# Designing a nanobody against a DUF1798 family protein

The target is a DUF1798 family protein, or possibly one domain of it. The site is a largely helical surface mixing hydrophobic and charged side chains.

Target sequence: MLQQCIESLMNDIIRIEHYFKASKDGQQFNFVMDIQPFTEKVDKHLSMLENYKVQVISLPLMNEKKYQLMIAHIKDLSVSCFFSKTSKKVFIDQFKAVKHELHYLNRMINT

Starting nanobody: QVQLVESGGGVVQPGRSLRLSCAASGSISSLSASGWYRQAPGKQRELVASILILSGATNYADSVKGRFTISRDNSKNTMYLQMNSLKPEDTAVYYCYAAPSYRGFFGKAEEYNYWGQGTQVTVSS

In silico complex, binder last:
């Protein structure tokens, strides 16, 4: 269901924020053990959302361009959160944009 | 249909610097990552550096870390590789690439990459 897809992605961005804080605190992550499994899980959640794309882009404040940009930001964040050299400003701007978009989707499917 | 045009290769002495450029055109909005591979004579092609297009996160091969810097000018859709403290071992054809998949940041899913034609870098006395 679309609601489950949105909830899964909202949980993913919570984990993304956690990984970003950990990487800035000096934690190092292994590609095979940490990064790849998480990014594959996020990819699975995004592929499930794709089944509802027509419904999502039909919402008043959504369109094809905004949808694709949201997807691109989530994918980029799911990788960049593991690297301490990722710009904090750029990361936070992308994270806030995605969070805002997901909260909008969550509100609209509950009304 | 993405086109990539490299420039900036040449012959230099050890210890000197070069800056490679890669200009992208076409359907570039679908790209997730870009970067550089190199191939020396008789060796397999290897990932040198990569960058995530939206966040600017970077990844480097151990052999170039601290000497090479990848960057991107989003307003020009152009990627750069600043190569400092060049060594004879850096002699290779350098290929820029662009990847639709974020896995291209790690040098994966190469079959989906767009490639430049390559530019020769030769480091010799």
């Amino acid at each position: 269901m679309l609601q489950q897809c949105i909830e899964s992605l909202m949980n993913d961005i919570i984990r993304i924020e956690h990984y970003f804080k950990a990487s800035k605190d000096g934690q190092q992550f292994n590609f095979v053990m940490d990064i790849q499994p998480f990014t594959e899980k996020v990819d699975k959640h995004l592929s499930m959302l794709e089944n509802y794309k027509v419904q999502v882009i039909s919402l008043p404040l959504m369109n094809e361009k905004k949808y694709q940009l949201m997807i691109a930001h989530i994918k980029d964040l799911s990788v960049s959160c593991f690297f301490s050299k990722t710009s904090k400003k750029v990361f936070i701007d992308q994270f806030k944009a995605v969070k805002h978009e997901l909260h909008y989707l969550n509100r609209m499917i509950n009304t | 249909q993405v086109q990539l045009v490299e420039s900036g290769g040449g012959v230099v002495q050890p210890g000197r610097s070069l800056r490679l450029s890669c200009a992208a055109s076409g359907s570039i909005s679908s790209l997730s990552a870009s970067g550089w591979y190199r191939q020396a004579p008789g060796k397999q092609r290897e990932l040198v550096a990569s960058i995530l297009i939206l966040s600017g996160a970077t990844n480097y091969a151990d052999s170039v870390k601290g000497r090479f810097t990848i960057s991107r000018d989003n307003s020009k859709n152009t990627m750069y590789l600043q190569m400092n403290s060049l060594k004879p071992e850096d002699t290779a054809v350098y290929y820029c690439y662009a990847a639709p998949s974020y896995r291209g940041f790690f040098g994966k899913a190469e079959e989906y990459n767009y490639w430049g034609q390559g530019t020769q870098v030769t480091v010799s006395s």

Nanobody numbering is sequential, not an antibody scheme. The binder's CDR2 lies around target D76, while CDR3 spans target F31, I35, D43, V79 and F83. All structures and binding effects here are computed, not measured. Each variant is built from and compared with the incumbent, the best design so far.

## A57N

Binder A57, in CDR2, grazes target S80 and T86. Does asparagine tend to improve or spoil binding?

Prediction: It tends to spoil it.

No reliable pose emerges. A polar amide may suit this spot poorly.

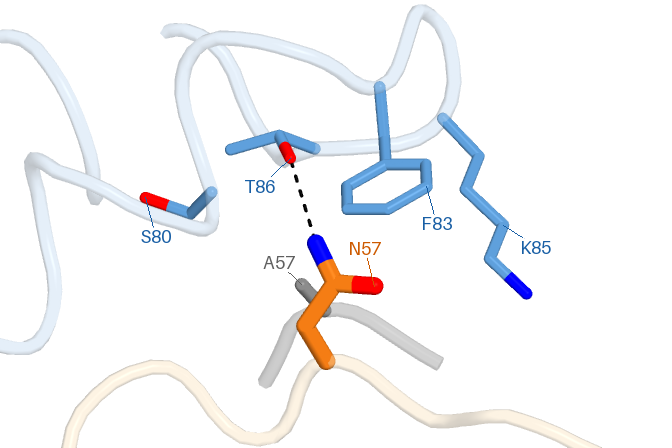
A57N beside target S80, F83, K85 and T86, with the old side chain gray, the new orange and target residues blue. These views use one predicted model apiece and draw its polar contacts as dashes; a bond that most other predictions lack is treated as absent in the text.

## L54N

Binder L54, in CDR2, rests against target A72, H73 and D76, its backbone hydrogen-bonding to D76. True or false: asparagine here binds less tightly.

Prediction: True, far less tightly.

The placement becomes uncertain. Asparagine is near leucine's size, so hydrophobic character probably matters.

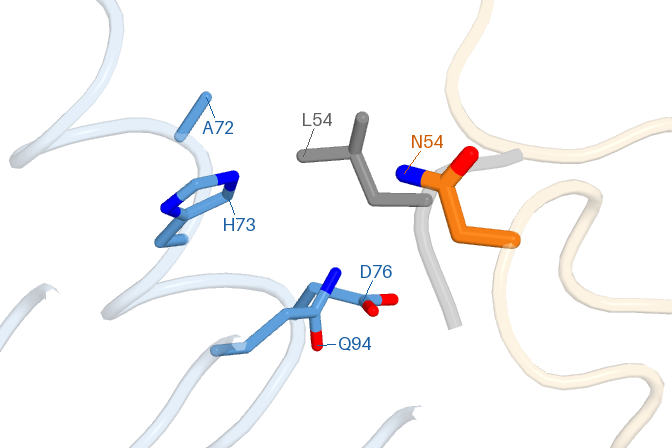
L54N near target A72, H73 and D76.

## Y102Q

Binder Y102, in CDR3, touches target T39, D43, K75 and V79, hydrogen-bonding to D43 and the T39 backbone. Does glutamine bring stronger binding?

Prediction: No, binding weakens.

The complex is not modelled convincingly. Glutamine may be too short to replace tyrosine's contacts.

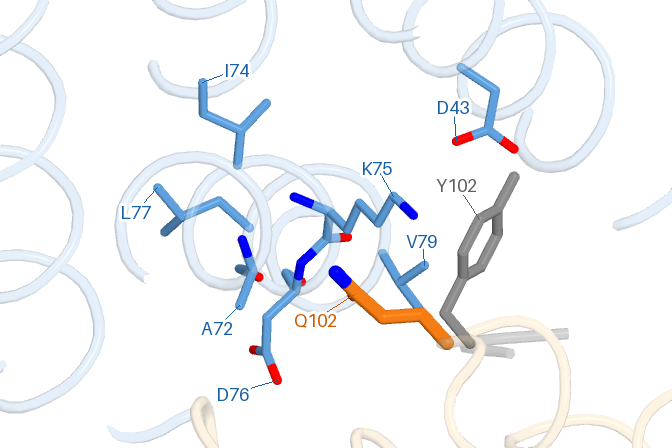
Y102Q overlaid on the earlier pose, near target D43, K75 and V79.

## L52N + L54G

In CDR2, binder L52 meets target D76, V79 and S80, and L54 covers A72, H73 and D76. Is binding diminished in this variant?

Prediction: Yes, greatly diminished.

No dependable pose results. Lost hydrophobic surface is a plausible cause, though neither replacement can be singled out.

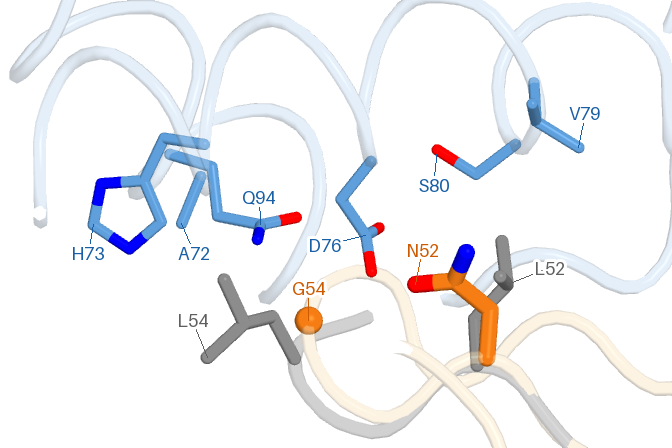
L52N + L54G overlaid on the earlier pose, near target H73, D76 and V79.

## Y102R

Binder Y102 sits between target T39 and V79, hydrogen-bonded to D43. Does arginine tend to improve or spoil binding?

Prediction: It tends to improve it greatly, and Y102R joins the incumbent.

R102 forms a salt bridge with target D43, hydrogen-bonds to S78 and the T39 and K75 backbones, and still lies against T39, K75 and V79. Binder R103 also gains bonds to T39 and D43. Arginine's reach, charge and multiple hydrogen-bond donors probably suit this acidic, oxygen-rich spot.

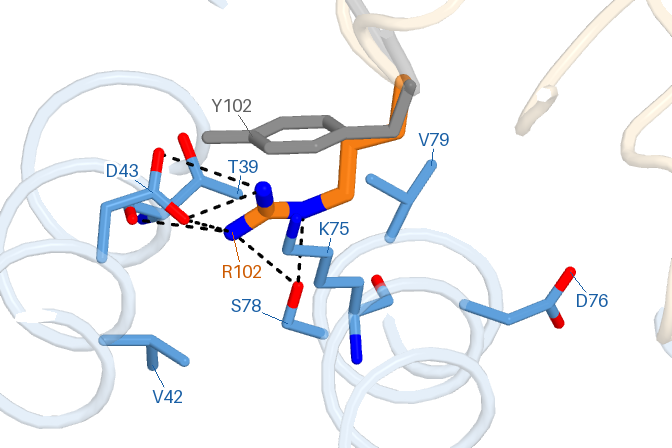
Y102R among target T39, D43, K75, S78 and V79.

## I53S

Binder I53, in CDR2, only brushes target D76. True or false: serine here binds less tightly.

Prediction: False; it binds more tightly, and I53S is carried forward.

S53 is equally peripheral, so the contacts do not explain the gain.

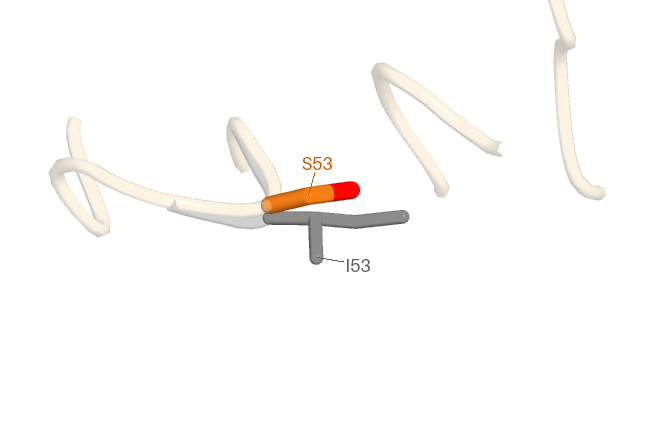
I53S, with no target residue close enough to draw.

## L52I + S55R

Binder L52 touches target D76, V79 and S80, while S55, also in CDR2, hydrogen-bonds to D76 through backbone and side chain. Does this pair bring stronger binding?

Prediction: No, binding weakens sharply.

The pose is unresolved. Arginine's bulk or isoleucine's different branching could disturb the fit around D76.

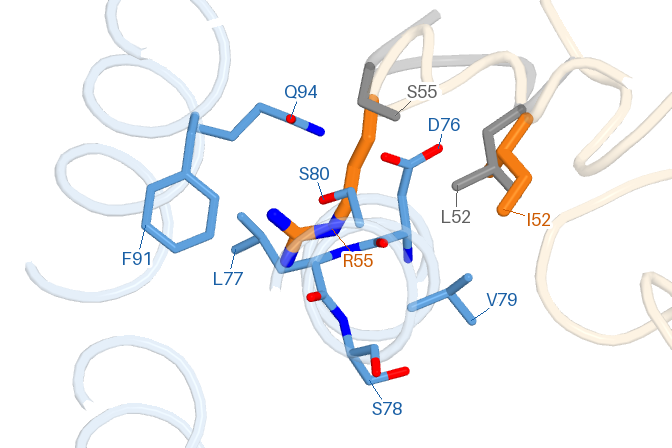
L52I + S55R overlaid on the earlier pose, near target D76, V79 and S80.

## S55Y + R102Q

Binder S55 bonds to target D76, and R102 pairs with D43. Is binding diminished with tyrosine and glutamine in their places?

Prediction: Yes, severely.

No trustworthy placement is found. Serine's small hydroxyl side chain and arginine's charge disappear together, and either loss could matter.

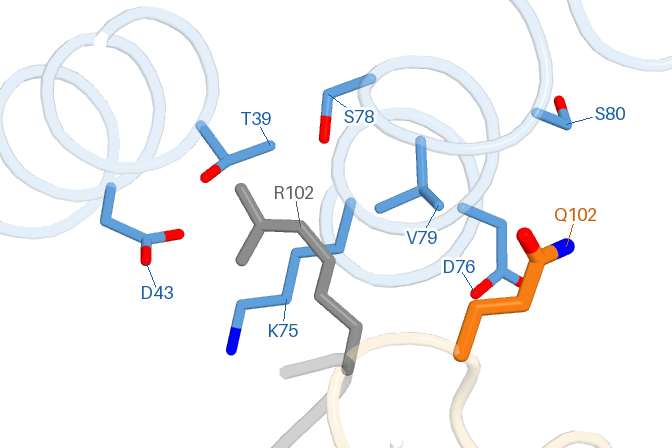
The R102Q replacement near target T39, D43, K75 and S78.

## A57L + R103L

Binder A57 skims target S80 and T86, while R103, in CDR3, hydrogen-bonds to T39 and forms a salt bridge with D43. Do two leucines tend to improve or spoil binding?

Prediction: They tend to improve it, and both enter the incumbent.

L57 nestles against target S80, F83, K85 and T86, and L103 trades its predecessor's polar bonds for contact with F31. Binder T58 gains hydrogen bonds to K85, while F105 leaves F83. Added hydrophobic contact with the target's loops may outweigh the losses, but neither leucine earns the credit alone.

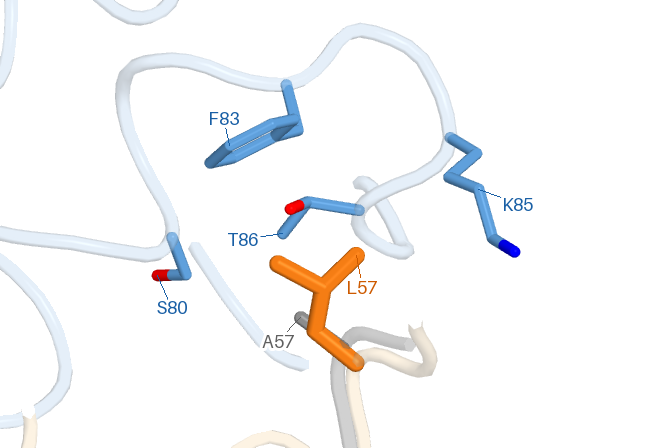
The A57L replacement beside target S80, F83, K85 and T86.

## L57M

Binder L57 contacts target S80, F83, K85 and T86. True or false: methionine here binds less tightly.

Prediction: True, it binds less tightly.

M57 keeps F83 and K85 but loses S80 and T86. Branched leucine seems to fill this space better than a slender, flexible chain.

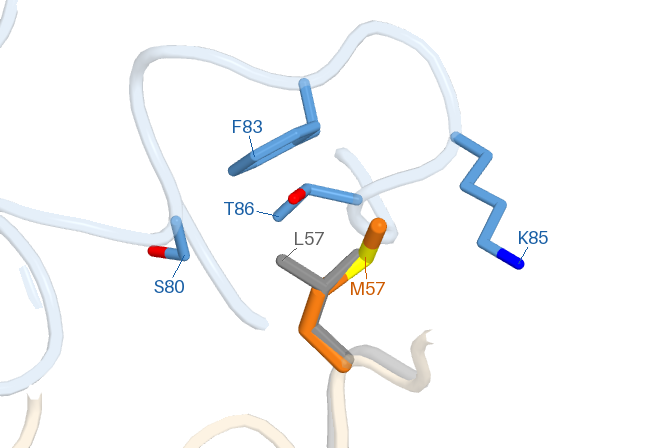
L57M beside target S80, F83, K85 and T86.

## L52F + T58N

Binder L52 meets target D76, V79 and S80, and T58, in CDR2, bonds to K85 through backbone and side chain. Does this pair bring stronger binding?

Prediction: No, binding becomes much weaker.

F52 loses S80, and N58 keeps only the backbone bond. Binder L54 also loses its bond to D76, and F105 its contact with V79. The bulky ring may push its neighbours away.

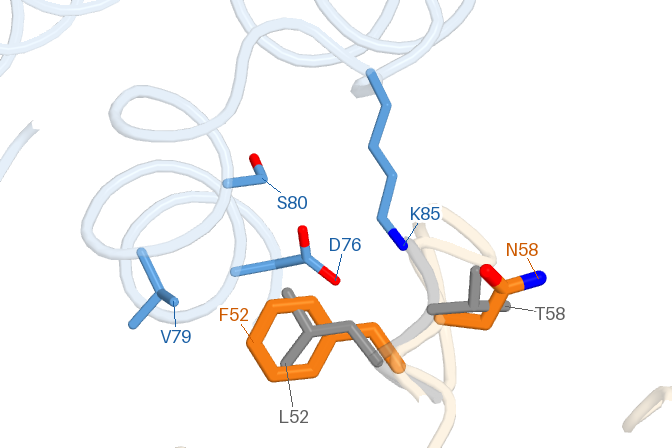
L52F + T58N near target D76, V79, S80 and K85.

## L52N + L54D

Binder L52 and L54 flank target D76, reaching V79 and H73 respectively. Is binding diminished in this variant?

Prediction: Yes, drastically.

The binder cannot be placed with confidence. Both hydrophobic side chains are gone, and aspartate may also repel D76.

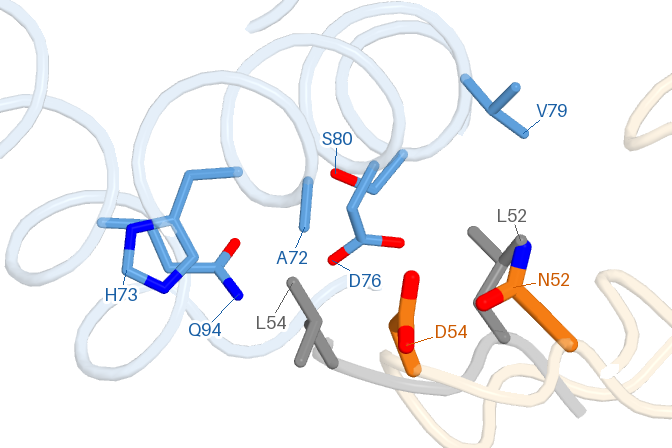
L52N + L54D near target H73, D76 and V79.

## L52F + T58R

Binder L52 lies against target D76, V79 and S80, and T58 bonds to K85. Does this pair tend to improve or spoil binding?

Prediction: It tends to spoil it badly.

F52 touches only V79, and R58 retains just the backbone bond. Again binder L54 loses its D76 bond and F105 leaves V79. The repetition points toward phenylalanine, although both variants also remove threonine's hydroxyl.

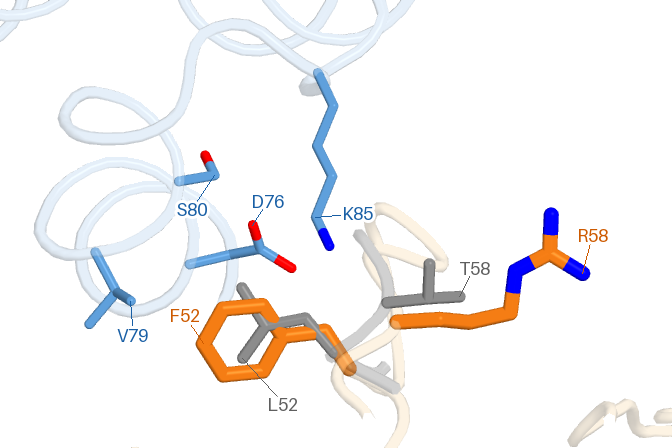
L52F + T58R near target D76, V79, S80 and K85.

## R102K

Binder R102 bonds to target D43, S78 and the T39 and K75 backbones. True or false: lysine here binds less tightly.

Prediction: True, it binds less tightly.

K102 keeps the salt bridge and misses only the K75 backbone bond. Beyond its charge, arginine's broad, forked tip apparently matters.

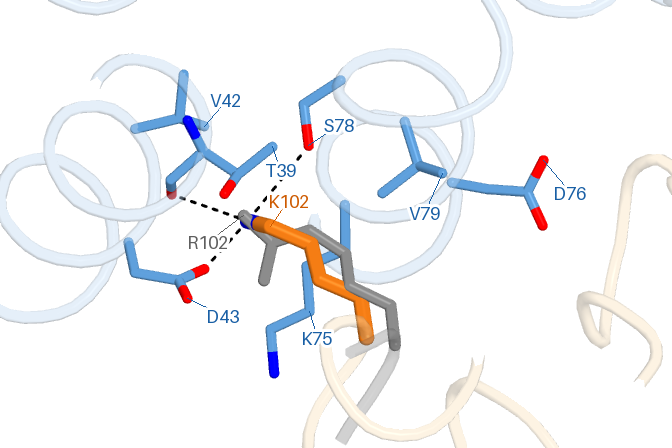
R102K among target T39, D43, K75 and S78.

## R102Y

Binder R102 links target D43 with T39, K75 and S78. Does restoring tyrosine bring stronger binding?

Prediction: No, binding weakens greatly.

Y102 touches T39, D43, K75 and V79 and keeps the T39 backbone bond. Losing the salt bridge and the bonds to K75 and S78 probably explains the drop.

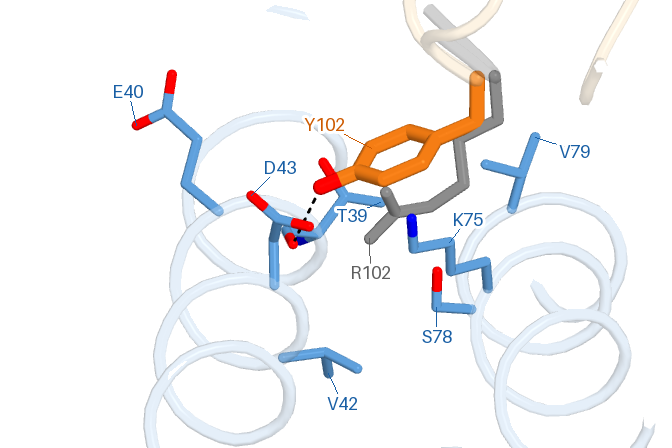
R102Y among target T39, D43, K75 and V79.

## S55H

Binder S55 hydrogen-bonds to target D76 through backbone and side chain. Is binding diminished with histidine?

Prediction: Yes, substantially.

H55 keeps the backbone bond, touches target S80, T86, S87 and V90, and bonds to the S87 backbone. Binder F105 regains F83. These additions apparently cannot replace serine's side-chain bond to D76.

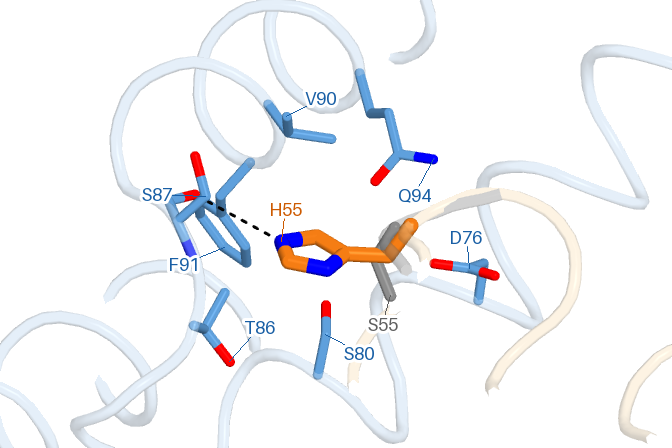
S55H near target D76, S80, T86, S87 and V90.

## R102K + F106G

Binder R102 pairs with target D43, while F106, in CDR3, covers F31, I35, V79 and F83. Does this pair tend to improve or spoil binding?

Prediction: It tends to spoil it severely.

The pose changes: K102 merely grazes target Q28, and G106 makes no lasting contact. Lysine alone costs less and preserves the site, so removing the aromatic ring probably adds to the damage.

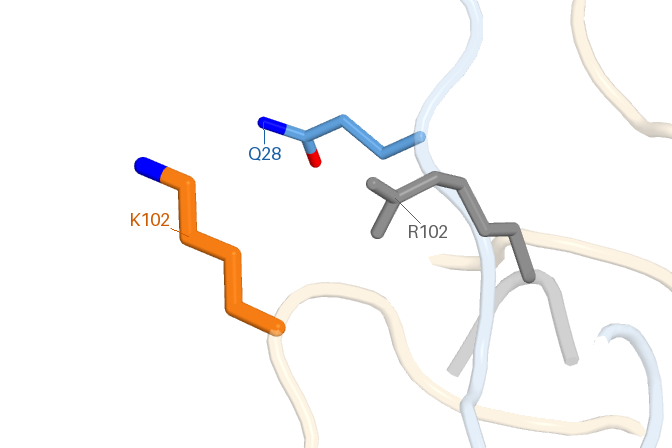
The R102K replacement near target Q28, with the old binder overlaid on the new pose.

## The final design and what the target wants

The best design carries I53S + A57L + Y102R + R103L. It is predicted to bind far better than the starting nanobody, with a confidently modelled interface.

Final sequence: QVQLVESGGGVVQPGRSLRLSCAASGSISSLSASGWYRQAPGKQRELVASILSLSGLTNYADSVKGRFTISRDNSKNTMYLQMNSLKPEDTAVYYCYAAPSRLGFFGKAEEYNYWGQGTQVTVSS

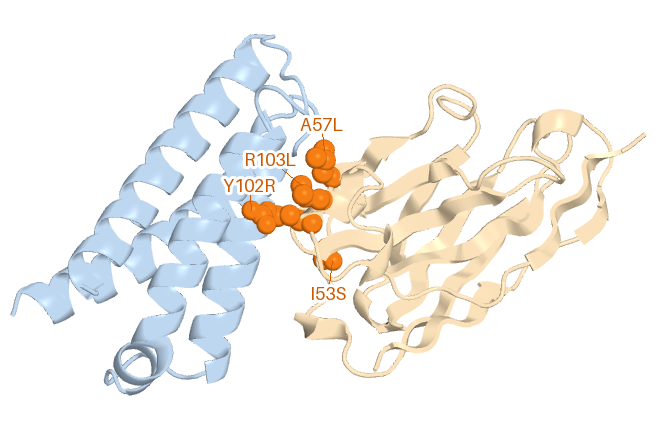
The final complex, with the target pale blue, the binder pale orange and changed side chains as orange spheres.

In CDR3, the predictions favor arginine at 102, where it can pair with target D43 and bond to T39, K75 and S78. Lysine, tyrosine and glutamine all fall short. They also support aromatic F106 over the target's hydrophobic patch, and leucine at 103 against F31, although both positions are only varied alongside another.

In CDR2, they favor leucines at 52 and 54 flanking target D76, small S55 bonded to it, and leucine at 57 against the F83 loop. Threonine at 58 supplies bonds to K85, and serine at 53 helps for unclear reasons. The changes to avoid, on these predictions, are polar replacements for L54, bulk at 55, asparagine or methionine at 57 and, less certainly, replacing L52 or stripping the ring from 106.